# Editing a nanobody against a CBS-domain protein

The target is a CBS-domain-containing membrane protein from Cryptosporangium.

Target sequence: MSSGTSMFWPDEDPLQPTSEEYGADLPVTTVMRPCVVLGENEPITVAWNRMRAHGEVALVVDGAAHVVGLLGLREVSERWPVRPPLSAEPTAGDALRGVRTCRITATTSVRDAVRTLITDQRATAPVVTADGRGLGVVTALDLLTALTGRSSPAGRSSAQPAGA

Starting nanobody, numbered sequentially along the chain: QVQLQESGGGLVQTGGSLRLSCKASGRTFSLYSMAWSRQAPGKQREFVASISSSGSTTYYSGSVKGRFTVSRDNAKETVYLQMNDLKPEDSAVYYCAASLLEPTPEYSSLFNYWGRGTQVTVSS

Predicted structure:
């Protein structure tokens, strides 16, 4: 059964297709990951310093804590101040002005979330409630990982449960 | 996805102490930032304290700072609120909350999963 001839087989479960099919039907909330939160009025340089320690992605919210968008490296670099003493420094909200944000609801399946990211040509999207509050983020890599194996970006990797 | 159950509430005299616990079940606890909120009758729910997923960062409301301490034990999937020097105005139902979003001083109320609450009553 567990011969040394195939190093490709994942852990000791002999039935793999069931896990992958079940993974595609799980809601994205089972695979979403943490994200740092920024206010839309934070200066872009401060925002970058906070977000680069947390995967270079941040969820930006307005004064009512509703999601404005998802700030990444491209948005920061396009608004990075060169010589700021003559004008007000751009904010996280300024960097998102005119940027479409792909939003995924909490009940969306892994399968449908992949389709949405592909359609919108996005690698990452915020997961939100119906009223626009943020729950976390999901990445294309995390979704593909959920589709192909037992490892889960939400901390269900085989290495973590063994420590219990 | 995550289910939360508070315990440790009760009746205590002014100046006394209580320790609340919140047990989490369901998904990976160590990914969640945790918080405590409270609600007195006829009042809006207000933020009390929060703790980051790693436990390295904590925030407190001004009304409890210096008297309350939030902590977590990821192995037990539990978050705690140590409440010292209790005052009658601390009387409320205390709720545990969870989020995958890291708390900040400005957005300490971004929590979407809530427990059923535990009553704390401080007598004068």
């Amino acid at each position: 059964m567990s011969s040394g001839t195939s190093m490709f087989w994942p852990d000791e479960d002999p039935l793999q297709p069931t896990s992958e099919e079940y993974g595609a039907d799980l809601p994205v909330t089972t695979v979403m990951r943490p994200c740092v939160v920024l206010g839309e009025n934070e200066p872009i340089t401060v925002a970058w310093n906070r977000m680069r320690a947390h995967g270079e992605v941040a969820l930006v919210v307005d004064g009512a804590a509703h999601v404005v968008g998802l700030l990444g490296l491209r948005e920061v670099s396009e608004r990075w101040p060169v010589r700021p003493p003559l004008s007000a420094e751009p904010t996280a909200g300024d960097a998102l002005r005119g940027v479409r944000t792909c939003r995924i609801t909490a009940t969306t399946s892994v399968r449908d979330a992949v389709r949405t990211l592909i359609t919108d040509q996005r690698a990452t999207a915020p997961v939100v409630t119906a009223d626009g509050r943020g729950l976390g983020v999901v990445t294309a890599l995390d979704l593909l990982t959920a589709l192909t194996g037992r490892s889960s970006p939400a901390g269900r990797s085989s290495a973590q449960p063994a420590g219990a | 996805q995550v289910q939360l159950q508070e315990s440790g509430g009760g009746l205590v005299q002014t100046g006394g102490s209580l320790r609340l616990s919140c047990k989490a079940s369901g998904r990976t606890f160590s990914l969640y930032s945790m918080a405590w909120s409270r609600q007195a009758p006829g009042k809006q729910r207000e933020f009390v304290a929060s703790i980051s997923s790693s436990g390295s960062t904590t925030y407190y409301s001004g009304s409890v700072k210096g008297r309350f301490t939030v902590s977590r034990d990821n192995a037990k999937e539990t978050v705690y609120l140590q409440m010292n020097d209790l005052k009658p105005e601390d009387s409320a139902v205390y709720y545990c909350a969870a989020s995958l979003l890291e708390p900040t001083p400005e957005y300490s109320s971004l929590f979407n999963y809530w427990g059923r609450g535990t009553q704390v009553t401080v007598s004068s």

All structures and changes in binding described here are computed, not measured.

## CDR3 and the target's strands

Round 1 examines L101A/Y107F in the binder's CDR3. Predicted binding is greatly diminished. In the starting design, L101 rests against target V37, G134 and L135, and Y107 against target V37, G39 and V61. Alanine removes most of a hydrophobic side chain, phenylalanine removes a hydroxyl, and the variant cannot be placed reliably on the target. Lost packing is a plausible cause, though the two edits cannot be separated.

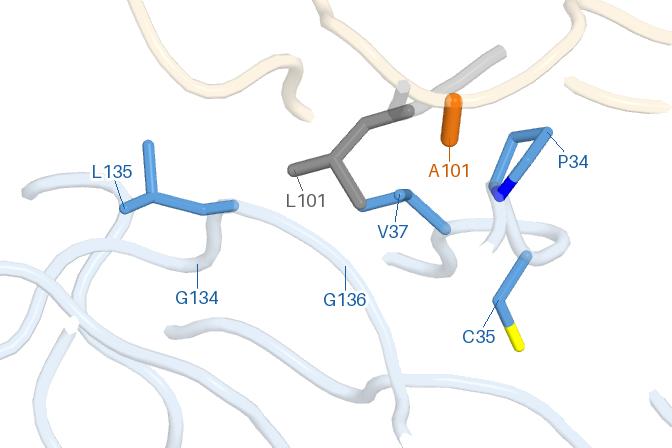
L101A, with the old side chain in gray, the new one in orange, and target residues including V37, G134 and L135 in blue. Throughout, dashed lines are the polar contacts of just the one model drawn; a bond that most other predictions lack is treated as absent in the text.

Round 2 flags L110E as probably far looser than the running best, which is still the starting design. Binder L110 lies against target V37 and A65, whereas the glutamate variant finds no convincing fit. These nonpolar neighbours presumably cannot compensate a charge for losing its surrounding water.

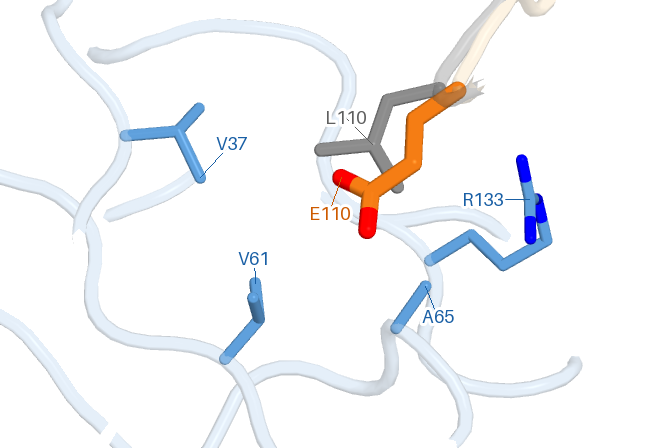
L110E laid onto the earlier design's pose, beside target V37, V61, A65 and R133.

According to the prediction, S109D in round 3 appears to be neutral. The serine only grazes target R133, while the aspartate forms a salt bridge and a backbone hydrogen bond with it. Binder R27 also gains a hydrogen bond to the backbone of target T29. The new bonds may merely replace interactions with water, and the edit is not kept.

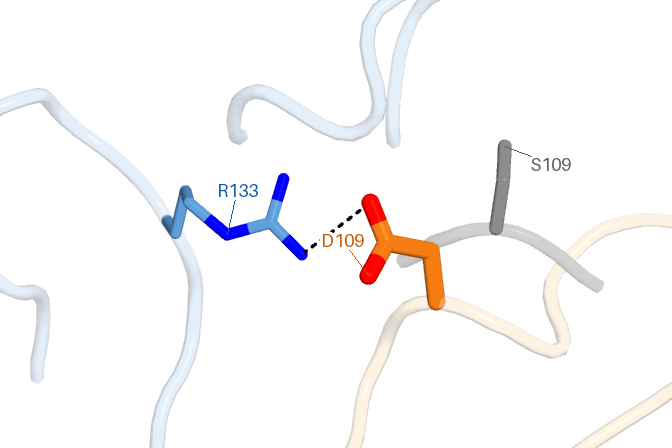
S109D beside target R133.

In round 4 the binder is changed by L100Y. What follows for predicted binding is severe impairment. Binder L100 nestles against target M32 and P34, and its backbone hydrogen-bonds to that of target C35. With tyrosine, no dependable arrangement emerges. The larger, rigid ring may not fit where the two backbones come so close.

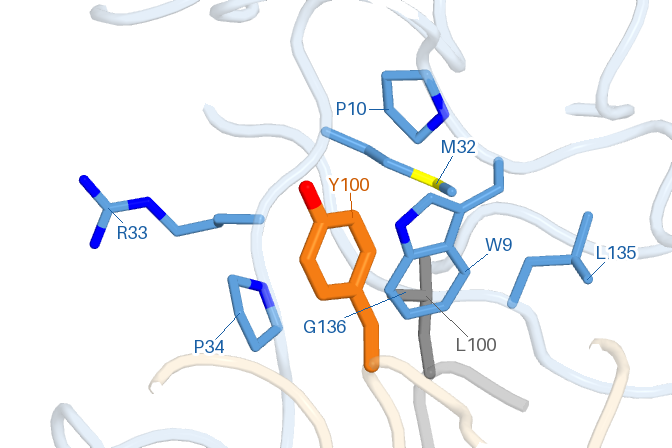
L100Y among target residues including M32, R33, P34 and L135.

Round 5 examines T28Y/L101V, and modelled binding is sharply reduced. T28, in the binder's CDR1, touches target G155, and L101 reaches target V37, G134 and L135. The variant's placement is too uncertain to assign contacts. Valine may be too short for the hydrophobic patch, tyrosine may be too bulky for its site, or both.

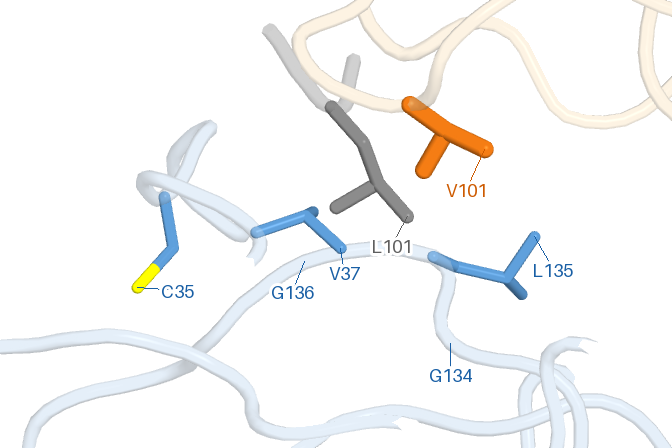
L101V near target C35, V37, G134 and L135.

Next comes L101R/Y113E in round 6, predicted to be far looser than the running best. Arginine brings a charge to the nonpolar surface that L101 covers, while glutamate replaces a tyrosine that only brushes target M32. No reliable complex results. The old contacts make arginine the likelier culprit, but neither edit is tested alone.

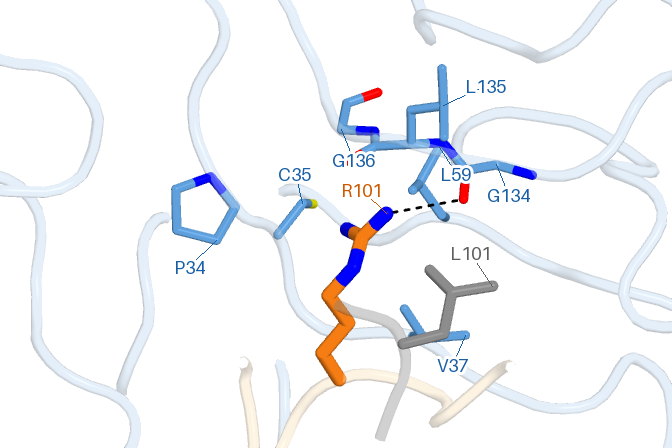
L101R near target V37, L59, G134 and L135.

By the computation, L101A/Y113E in round 7 appears to compromise binding badly. Again there is no trustworthy fit to replace the leucine's packing against target V37 and L135. Since alanine fails as arginine does, a positive charge cannot alone explain both results. Both rounds remove the leucine, but they also share Y113E, which could contribute.

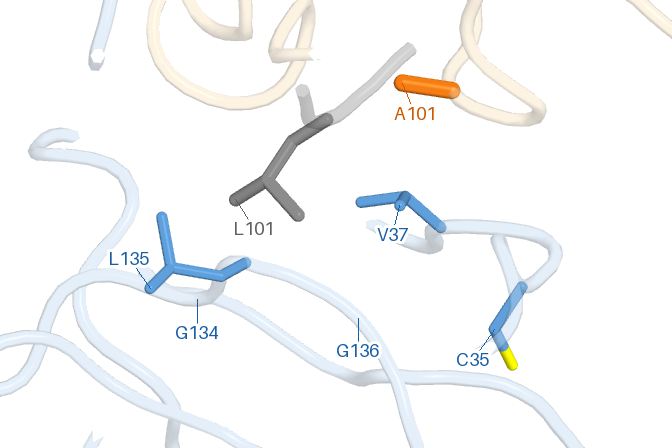
L101A beside target C35, V37, G134 and L135.

Round 8 changes the binder by L101I/F111Y. The expected consequence is a large loss of binding. Binder F111 has no persistent target contact, and the variant has no well-defined position on the target. Isoleucine matches leucine in size and hydrophobicity but branches closer to the backbone. If that edit is responsible, the patch around target V37 and L135 is sensitive to shape as well as chemistry.

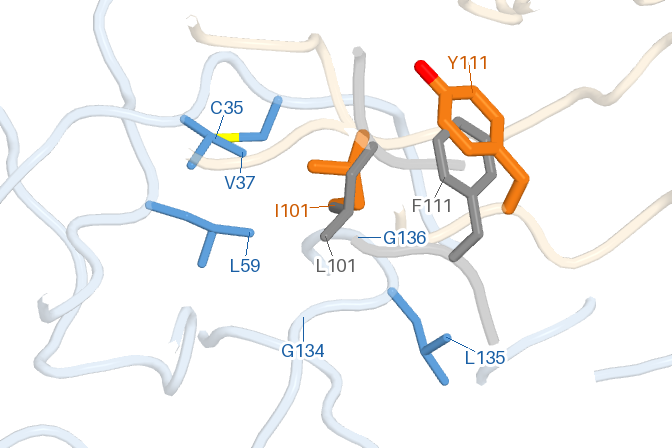
L101I/F111Y with target V37, L59, G134 and L135.

## The end of CDR3, near target R133 and T29

Round 9 examines S109P/L110V/N112L. Predicted binding is enhanced, and this design becomes the running best. The binder shifts on the target. Its residue 110 leaves target V37 and A65 for T129, R133 and L135. Its residue 112 gives up contact with target L135 and a hydrogen bond to the G134 backbone, and settles against target T29. Proline at binder position 109 makes no lasting contact, where serine grazes target R133.

Elsewhere, binder Y113 gains a hydrogen bond to the backbone of target T29, and binder Y107 loses target G39. Proline may stiffen the loop in a shape that suits the new packing, but the gain belongs to the three edits together.

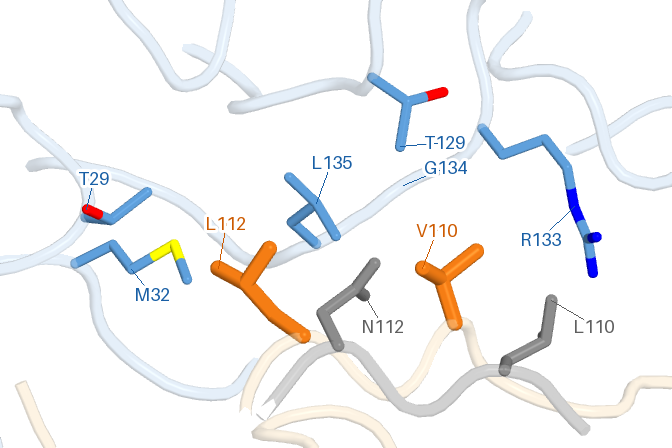
L110V/N112L, with the old binder laid onto the new pose, near target T29, T129, R133 and L135.

## CDR1 and CDR3 around the target's M32–C35 loop

Round 10 flags L31R/L101F, predicted to bind far more loosely than the running best. Before the edits, binder L31 touches target P34, and L101 still covers target V37, G134 and L135. Afterwards the binder cannot be positioned with confidence. Phenylalanine may crowd the leucine's site, and arginine may be unwelcome near the positive charge of target R33.

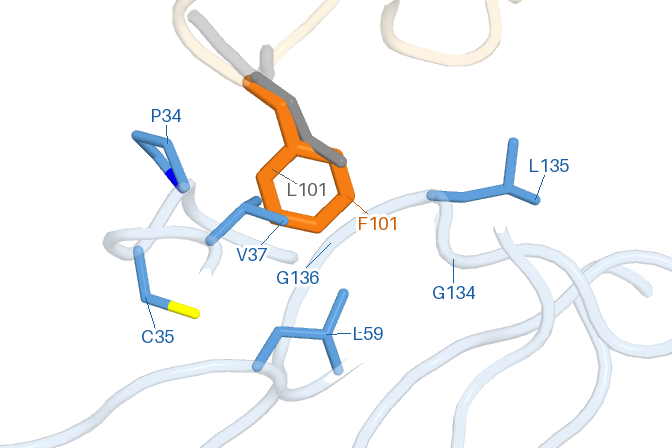
L101F among target P34, V37, L59, G134 and L135.

According to the model, L31W in round 11 appears to boost binding, and it joins the running best. Where leucine touches target P34 alone, tryptophan lies against both R33 and P34. This single edit can take the credit. A broad aromatic face suits proline rings and arginine side chains, which probably explains the gain.

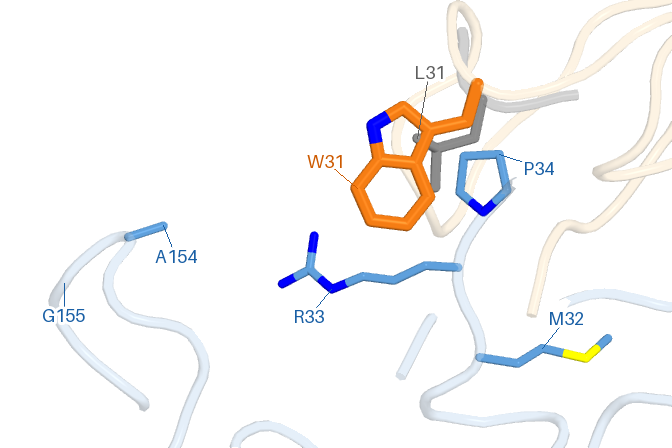
L31W with target M32, R33, P34, A154 and G155.

In round 12 the binder is changed by F111Y/Y113W. What follows is a predicted enhancement, and both edits are carried forward. The binder shifts again, and its residue 113 trades the hydrogen bond to the target T29 backbone for packing against M32, whose flexible, sulfur-bearing side chain suits an aromatic partner. Binder residue 111 has no stable target contact before or after, so contacts cannot explain any part it plays. Its acceptance here does hint that L101I is the trouble in round 8, although the surrounding design differs.

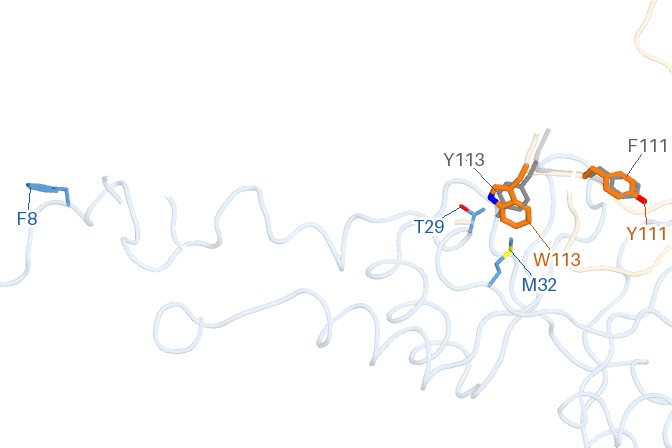
F111Y/Y113W with target F8, T29 and M32.

## The centre of the interface and its flanks

Round 13 examines L100I/L101D, and computed binding is greatly diminished. In the running best, L100 meets target M32, R33 and P34, and L101 meets target C35, V37, L59, G134 and L135. The variant sits differently, with I100 against target P34, V37 and L135. Its D101 touches target V36 and V37, hydrogen-bonds to the V37 backbone and forms a salt bridge with target R50. These polar bonds apparently do not repay the loss of the leucines' fit.

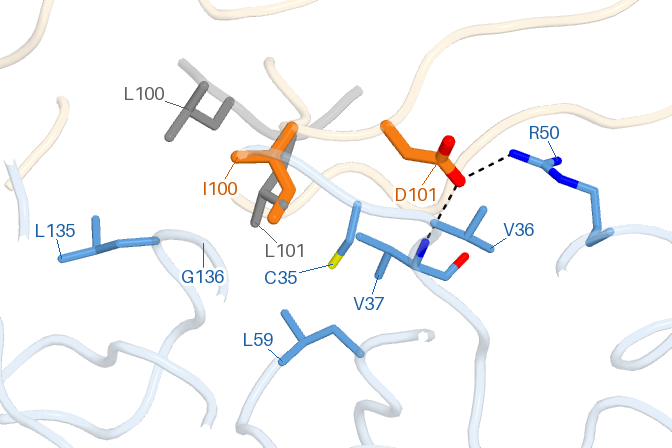
L100I/L101D with target V36, V37, R50 and L135.

Round 14 brings W31F/Y107R/S108G, expected to be much looser than the running best. Beforehand, W31 covers target R33 and P34, Y107 rests on target V37 and A65, and S108 makes a backbone hydrogen bond with target R133. The variant yields no credible bound structure. A smaller ring, a charge on a nonpolar surface and a more flexible loop could each contribute.

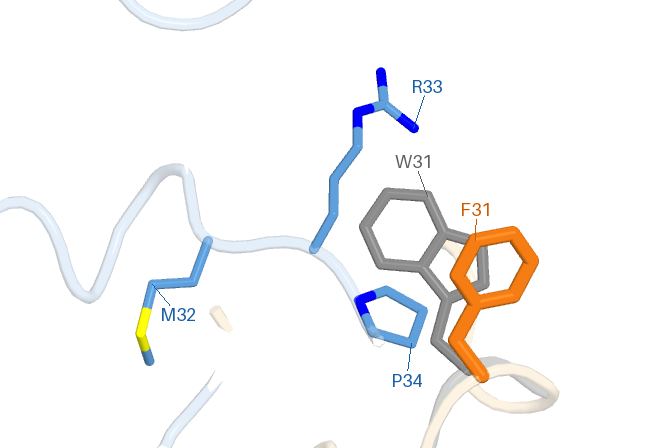
W31F laid onto the earlier design's pose, beside target M32, R33 and P34.

By the prediction, W31L/V110D/L112N in round 15 appears to compromise binding severely. Two edits restore starting residues, removing the tryptophan on target R33 and P34 and the leucine on target T29. The third puts a charge where valine meets target T129, R133 and L135. The variant's placement is uncertain and no edit is isolated, but the result echoes L110E, even with a target arginine nearby.

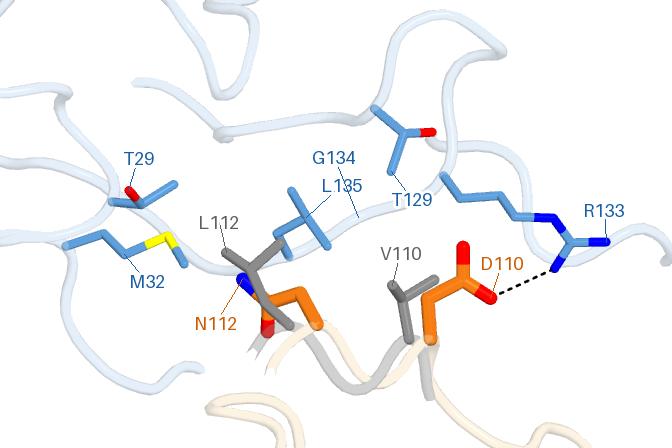
V110D/L112N near target T29, T129, R133 and L135.

## The whole interface

The overall best is the round 12 design, carrying L31W/S109P/L110V/F111Y/N112L/Y113W. Its interface is modelled with confidence, and it is predicted to bind far better than the start.

Final sequence: QVQLQESGGGLVQTGGSLRLSCKASGRTFSWYSMAWSRQAPGKQREFVASISSSGSTTYYSGSVKGRFTVSRDNAKETVYLQMNDLKPEDSAVYYCAASLLEPTPEYSPVYLWWGRGTQVTVSS

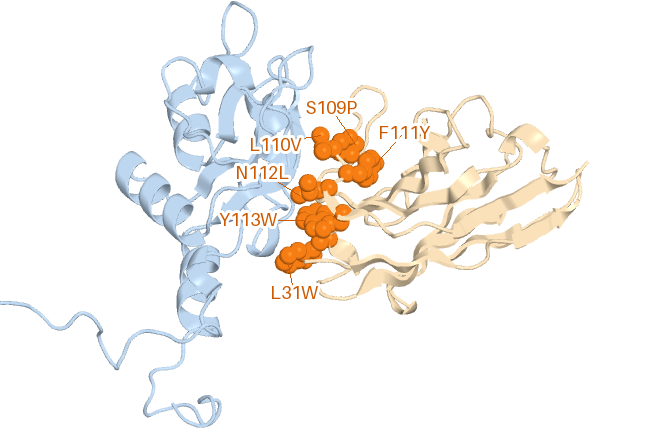
The final complex, with the target pale blue, the binder pale orange and side chains that differ from the start as orange spheres.

The predictions favor a hydrophobic centre, with binder L100 on target M32, R33 and P34, and binder L101 on the patch around target V37, L59 and L135. Tyrosine at position 100 fares badly on its own. So does every variant that replaces L101, although each also carries another edit.

Around that centre, they favor tryptophan at binder position 31, against target R33 and P34, and retaining Y107 against target V37 and A65. Binder V110 near target L135, L112 on target T29 and W113 on target M32 are supported as parts of combined edits, along with P109 and Y111. Binder R27 and S108 add hydrogen bonds involving the backbone.

They argue against reshaping the central leucines, and against putting charges at packing positions, most clearly binder position 110. Neither variant with a new salt bridge improves predicted binding, so the better prospects appear to be well-fitted nonpolar and aromatic side chains.